The target is a gamma-glutamylcyclotransferase family protein from an unclassified Mucilaginibacter, possibly a single domain of it. The site combines helices, loops and a few strand residues, and the binder is a nanobody.

Target sequence: MAYLFVYGTLLNDIGHQIVGSIAAKMQLGDHGQTSGALYDLGEYPALVETGNNADTVKGEVYIVTDAQMVFDILDEYEGVNDSPALYSRELKPVTLSGGQVVDCWVYVYQQPIEEHHLKIQGGDYITHRNSNINGI

Starting nanobody: QVQLVESGGGLVQAGGSLRLSCAASGSTSGLRAMGWYRQAPGKQRDFLAVILSGGTTKYADSVKGRFTISRDNAKNTAYLQMNSLKVEDTAVYYCAARDTFLADSDYWGQGTQVTVSS

Predicted starting complex, target first:
């Protein structure tokens, strides 16, 4: 049994269908937060390690029952084995809603952040995205 | 902005074959997933197949063995080879694509009509 921390969205149809068979191997367990800086890359979020705990990223913790199958697919999807890698899959401490700390797998962005990429204050991609949809 | 353009649709007799193409253009840094859906009149849009940039595929059970998805990463183009076509395969076929698993939305094409006559 493994844990996956997701700081983006799982709502869209093709994304869910692409991982649809592995979705039966993923169950939402809790909400949580982990260290890192969150950026908006225009179409998807990127968590970047900063080497300090000043910034946090909010997300959801999923329980993964078939880790090899799930991560084999997600690692390909996220370019973990690309050269250079798009993301790396790293084990990070995540603080759950009740205060417990568990080690979760997290996709951490490995490419340079560029000047036009916006830092998401508060590390909450869902709130950031909702503000952009409303045009505020 | 990414744009998806489907081609290769048309009229075909039952038992025949057709190959659809989906070309992606615009500000693509590499689409991690490309796939196909279809929608018949009065029905929900149905998933058919998806392919990841590394070549991993998934198929709906209804088309396994008859349909084959492939892609050319250098051209940002996906293909759907459809064999042994049946009248019930008549639908508008849509290409869809996504940057990463973490993305908040999909790109969709305008669709191409496939009509299978008996």
């Amino acid at each position: 049994m493994a844990y996956l921390f997701v700081y983006g969205t799982l709502l869209n149809d093709i994304g869910h269908q692409i991982v649809g068979s592995i979705a039966a191997k993923m169950q939402l367990g809790d909400h949580g937060q982990t260290s890192g800086a969150l950026y908006d890359l225009g179409e998807y979020p990127a968590l970047v390690e900063t080497g300090n705990n000043a910034d946090t990223v909010k997300g959801e913790v999923y329980i993964v029952t078939d880790a090899q199958m799930v991560f084999d697919i997600l690692d390909e999807y996220e370019g973990v084995n690309d050269s250079p890698a798009l993301y790396s899959r790293e084990l990070k401490p995540v603080t759950l809603s009740g205060g417990q700390v568990v080690d979760c797998w997290v996709y951490v962005y490995q490419q340079p952040i560029e000047e036009h990429h916006l830092k998401i204050q508060g590390g909450d991609y869902i709130t950031h995205r909702n503000s952009n949809i409303n045009g505020i | 902005q990414v744009q998806l353009v489907e081609s290769g649709g048309g009229l075909v007799q039952a038992g025949g074959s057709l190959r659809l193409s989906c070309a992606a253009s615009g500000s693509t840094s590499g689409l991690r997933a490309m796939g196909w859906y279809r929608q018949a009149p009065g029905k929900q849009r149905d998933f058919l197949a998806v392919i990841l940039s590394g070549g991993t595929t998934k198929y709906a059970d209804s088309v396994k063995g008859r349909f084959t998805i492939s892609r050319d990463n250098a051209k940002n183009t996906a293909y759907l080879q459809m064999n042994s076509l049946k009248v019930e395969d008549t639908a508008v076929y849509y290409c869809a694509a996504r940057d990463t698993f973490l993305a908040d939305s999909d790109y969709w094409g305008q669709g191409t009509q496939v009509t299978v006559s008996s």

Residues are numbered sequentially along each chain, without an antibody numbering scheme. All structures and outcomes here are computed, and none has been checked by experiment. Each trial makes replacements in the nanobody and is compared with the working design, the best so far.

What happens with leucine in place of Lys58 in CDR2, and serines in place of Asp104 and Tyr107 in CDR3?

Prediction: The variant ranks worse. No reliable pose emerges, so only the old contacts offer clues. Asp104 forms a salt bridge with target Arg129, and binder Tyr107 hydrogen-bonds to target Glu43. Short, neutral serines may be unable to substitute.

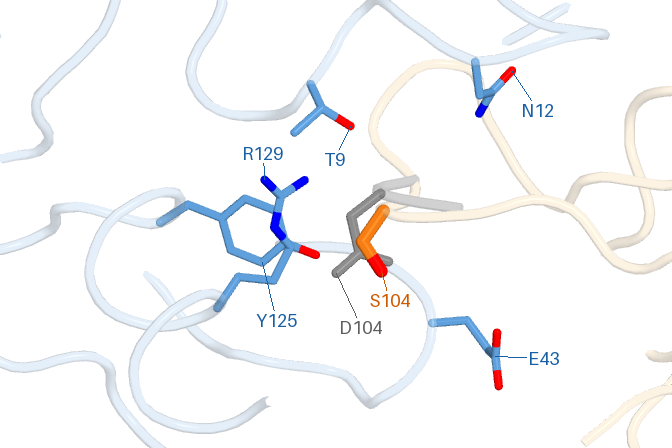
Serine in place of Asp104 near target Glu43, Tyr125 and Arg129, with the old side chain gray, the new one orange and target residues blue. Only one of the repeated predictions is pictured each time, with dashes for its possible hydrogen bonds; the text follows the consensus of the predictions, so the two can differ.

How does the starting design respond to valine in place of Thr56 in CDR2 and glutamate in place of Asp104?

Prediction: The effect is strongly negative, and the pose is uncertain. Valine lacks the hydroxyl with which Thr56 bonds to target Glu76. Glutamate keeps the charge at 104, but its extra length may fit poorly.

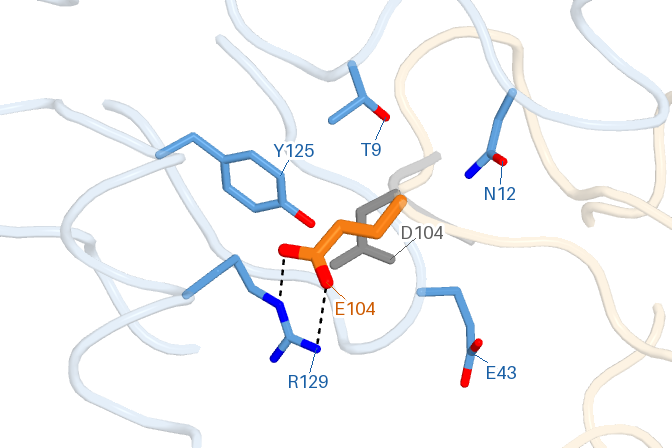
Glutamate in place of Asp104, with target Glu43, Tyr125 and Arg129.

What about histidines in place of Leu52 in CDR2 and Asp99 in CDR3, with tryptophan in place of Phe101?

Prediction: This ranks far worse, again without a dependable pose. Leu52 rests against target Ile18 and Tyr77, while Phe101 sits among target Leu10, Val19, Leu74 and Tyr77. A polar ring at 52 or a bulkier one at 101 could disturb this largely hydrophobic packing.

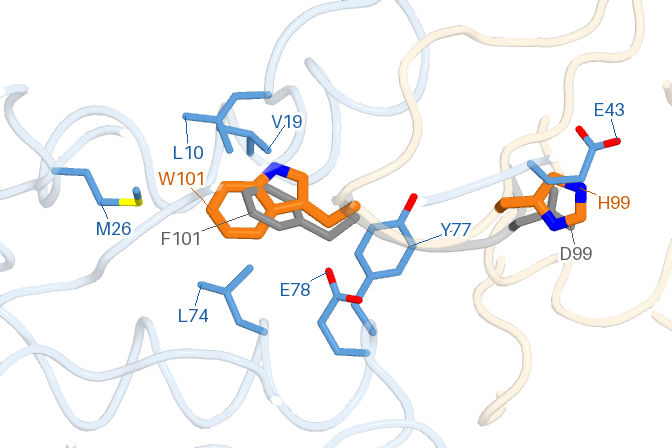
Tryptophan in place of Phe101 and histidine in place of Asp99, with target Leu10, Glu43, Leu74 and Tyr77.

What follows from arginine in place of Gly30 in CDR1 and histidine in place of Asp99?

Prediction: The modelled interaction gets stronger, and this becomes the working design. Glycine makes no lasting contact, whereas Arg30 reaches target Tyr44 and Leu86 and hydrogen-bonds to target Tyr109. His99 keeps the packing against target Tyr44 while removing a negative charge beside target Glu43. Added reach and reduced repulsion may both contribute.

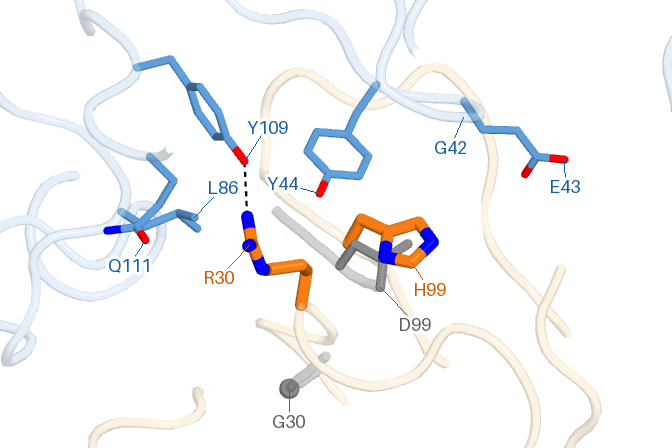
Histidine in place of Asp99 and arginine in place of Gly30, with target Glu43, Tyr44, Leu86 and Tyr109.

How does CDR3 take lysine in place of Arg98, methionine in place of Phe101 and isoleucine in place of Leu102?

Prediction: Affinity is expected to fall sharply. Lys98 gains a hydrogen bond to target Asn12, and Met101 retains most of phenylalanine's packing. Ile102, however, loses contact with target Gly8 and the backbone bond to target Thr9. Branching close to the backbone may be awkward here.

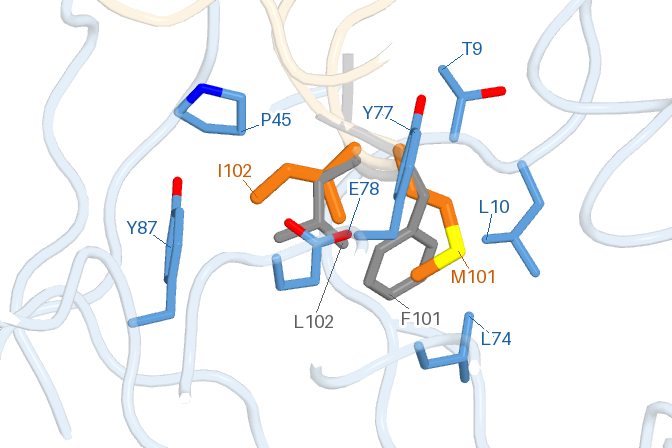
Methionine in place of Phe101 and isoleucine in place of Leu102, with target Thr9, Leu10, Pro45 and Tyr87.

And lysine in place of Arg98 with glutamate in place of Ser105?

Prediction: The pair ranks worse. Lys98 engages target Asn12, Ile14 and Gly15, which arginine only grazes, but Glu105 merely brushes target Arg129, already paired with binder Asp104. Binder Tyr107 also loses its bond to target Glu43, which may offset the gains.

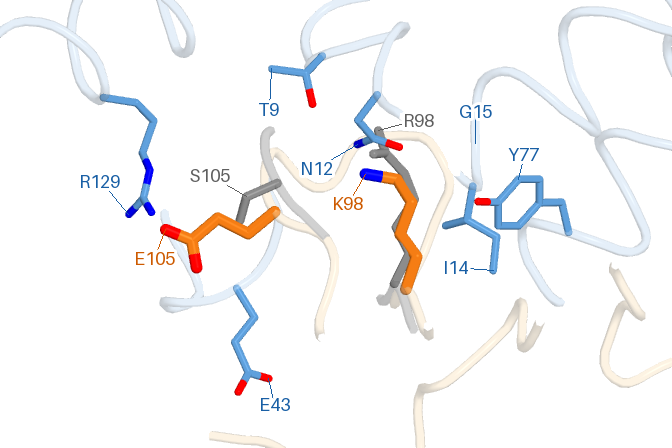
Lysine in place of Arg98 and glutamate in place of Ser105, with target Asn12, Ile14 and Arg129.

What do methionine in place of Phe101 and isoleucine in place of Leu102 do by themselves?

Prediction: The modelled interaction gets much weaker, so the earlier drop does not require Lys98. Met101 still lies against target Leu10, Leu74 and Tyr77, while Ile102 again lets go of target Gly8 and Thr9. This trial cannot separate the two replacements.

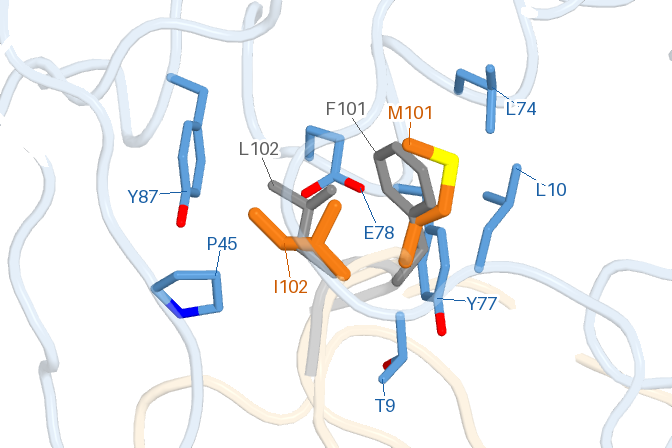
Methionine in place of Phe101 and isoleucine in place of Leu102, with target Thr9, Leu74, Tyr77 and Tyr87.

What comes of glutamine in place of Arg32 in CDR1, methionine in place of Phe101 and tyrosine in place of Asp104?

Prediction: The effect is positive, and all three enter the working design. Tyr104 gives up the salt bridge to target Arg129 and a backbone bond to target Glu43, but extends the packing to target Ile133 and hydrogen-bonds to target Asn130. Gln32 releases target Asp82, which pairs with binder Arg30 instead. Met101 keeps most of the old contacts, and its presence here suggests that Ile102 drives the earlier losses.

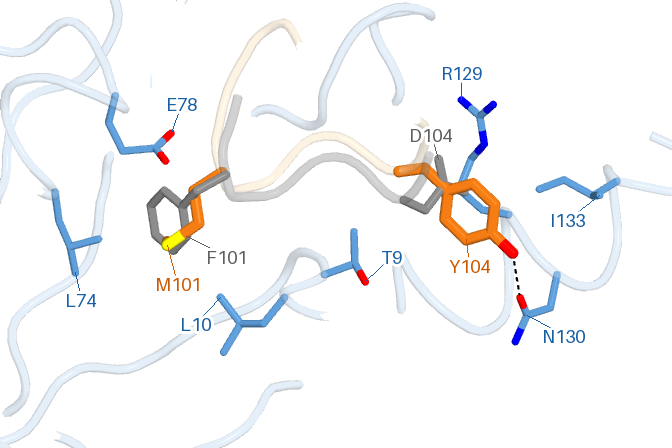
Methionine in place of Phe101 and tyrosine in place of Asp104, with target Leu10, Leu74, Arg129, Asn130 and Ile133.

What if two starting residues return, aspartate in place of His99 and phenylalanine in place of Met101?

Prediction: The design ranks far worse. Phe101 adds contact with target Val19, but Asp99 again puts like charges together at target Glu43, a plausible cost. Binder Arg30 and Gln32 also lose hydrogen bonds to the target's backbone.

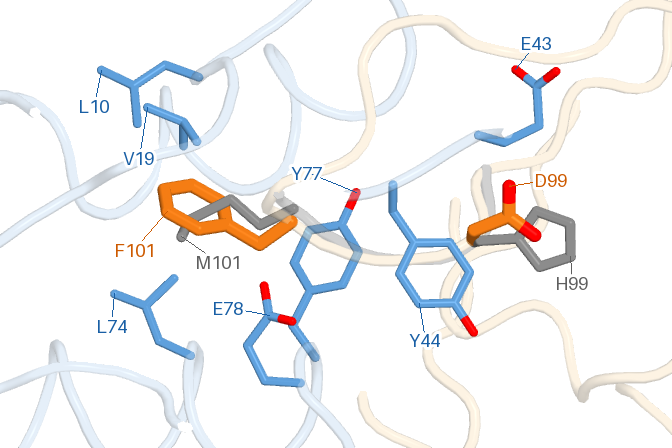
Phenylalanine in place of Met101 and aspartate in place of His99, with target Val19, Glu43 and Tyr44.

How do lysine in place of Arg98, glutamate in place of Ser105 and serine in place of Asp106 fare together?

Prediction: They are expected to enhance affinity and are carried forward. Lys98 adds a hydrogen bond to target Thr9, and Ser106 trades contacts with target Ile14 for a bond to target Asn12. Glu105 now forms a salt bridge with target Arg129, perhaps because Asp104 no longer competes. Both Ser106 and the changed background could explain why Lys98 and Glu105 fare differently this time.

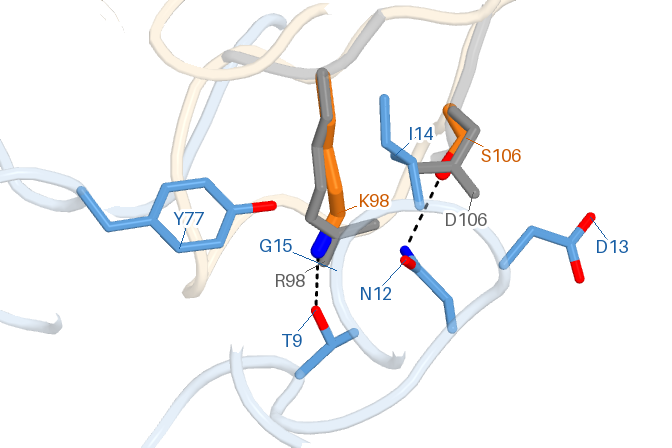
Lysine in place of Arg98 and serine in place of Asp106, with target Thr9, Asn12 and Ile14.

What is the effect of isoleucine in place of Thr56 and arginine in place of Tyr104?

Prediction: It is strongly negative. Arg104 sets a positive charge beside target Arg129 and loses target Tyr125, Asn130 and Ile133. Ile56 gains packing on target Ile73 but forfeits the side-chain bond to target Glu76. Repulsion and lost hydrogen bonds probably both matter.

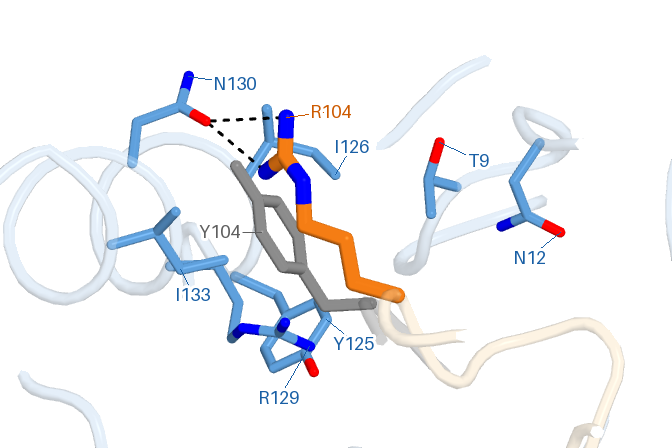
Arginine in place of Tyr104, with target Tyr125, Arg129, Asn130 and Ile133.

Where do arginine in place of Gln32 and serine in place of Thr100 in CDR3 lead?

Prediction: The modelled interaction weakens greatly. Ser100 stays against target Tyr44 and adds a bond to target Glu78. Arg32 regains its salt bridge with target Asp82, but binder Arg30 loses its own, along with a bond to target Pro84. The two arginines may compete for one partner.

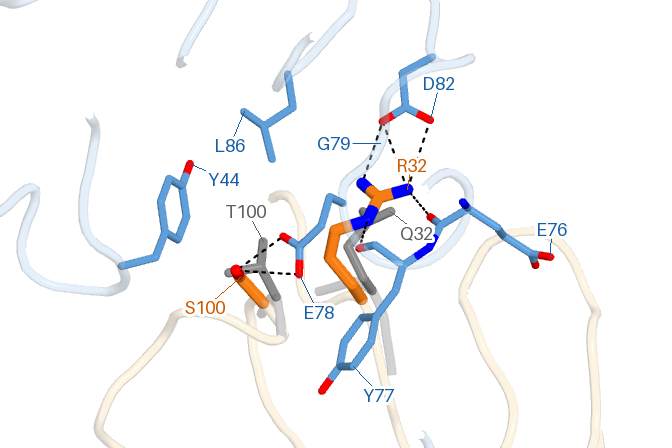
Arginine in place of Gln32 and serine in place of Thr100, with target Tyr44, Glu78 and Asp82.

What about threonine in place of Lys58 and tyrosine in place of Leu102?

Prediction: This ranks worse. Thr58 loses contact with target Ser21. Tyr102 reaches target Phe5, Val6 and Tyr107 but leaves target Glu78 and Tyr87, suggesting that the larger ring trades away useful packing.

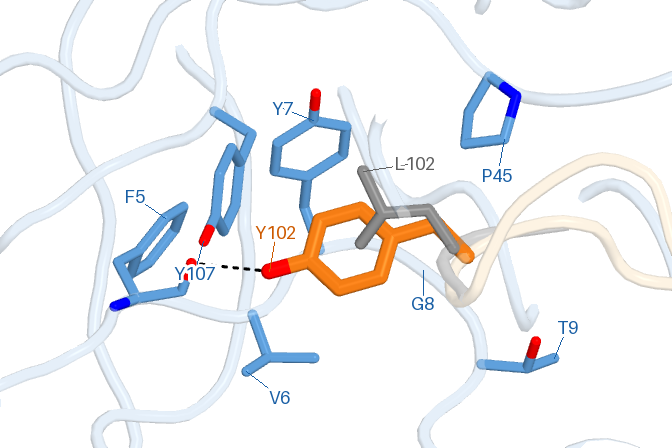
Tyrosine in place of Leu102, with target Phe5, Val6, Tyr7 and Tyr107.

What happens with serine in place of Gly54 in CDR2 and valine in place of Thr100?

Prediction: A large reduction in affinity is expected. Ser54 bonds to target Glu76 through its side chain where glycine uses its backbone, and Val100 adds packing on target Glu78. Binder Ala33 and Val50 lose target Ile14, hinting at a shifted fit, but the contacts do not clearly explain so large a drop.

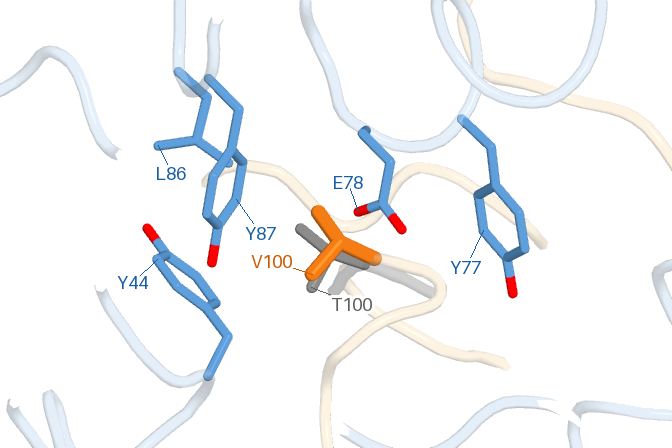
Valine in place of Thr100, with target Tyr44, Tyr77 and Glu78.

How does CDR3 respond to isoleucine in place of Leu102 and glycine in place of Ala103?

Prediction: The variant ranks far worse. Ile102 keeps its backbone bonds this time but again misses target Gly8, and Gly103 lacks the methyl group that touches target Tyr44. Looser packing is a likely cause.

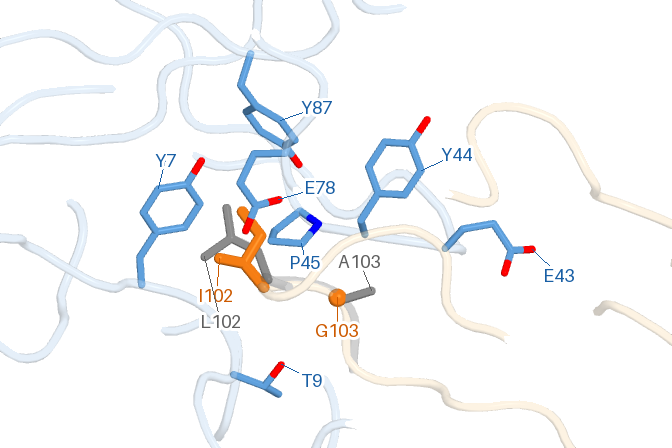
Isoleucine in place of Leu102 and glycine in place of Ala103, with target Thr9, Tyr44 and Pro45.

The best design overall carries Arg30, Gln32, Lys98, His99, Met101, Tyr104, Glu105 and Ser106. It ranks far better than the start, and its interface is predicted with confidence.

Final nanobody: QVQLVESGGGLVQAGGSLRLSCAASGSTSRLQAMGWYRQAPGKQRDFLAVILSGGTTKYADSVKGRFTISRDNAKNTAYLQMNSLKVEDTAVYYCAAKHTMLAYESYWGQGTQVTVSS

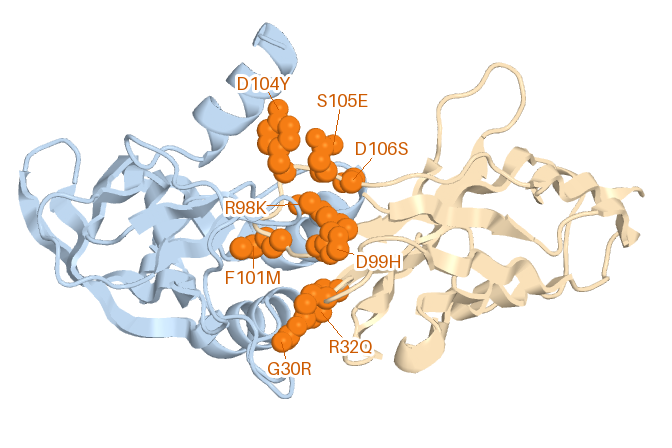
The final complex, with the target pale blue, the binder pale orange and side chains that differ from the start as orange spheres.

The predictions favor a hydrophobic CDR3 tip, with Met101 among target Leu10, Leu74 and Tyr77, and Leu102 against target Tyr7, Gly8, Pro45 and Tyr87. Around it, they favor histidine at 99 beside target Glu43, tyrosine at 104 along the target helix bearing Arg129, and glutamate at 105 to pair with that arginine. Lys98 and Ser106 supply hydrogen bonds to target Thr9 and Asn12. In CDR1, one arginine serves target Asp82, and in CDR2, Gly54, Gly55 and Thr56 hold target Glu76.

Since replacements come in groups, individual preferences remain inferences. The predictions argue against like charges beside target Glu43 or Arg129, isoleucine or tyrosine at binder position 102, losing the hydroxyl at 56, and arginines at both 30 and 32 in the final setting.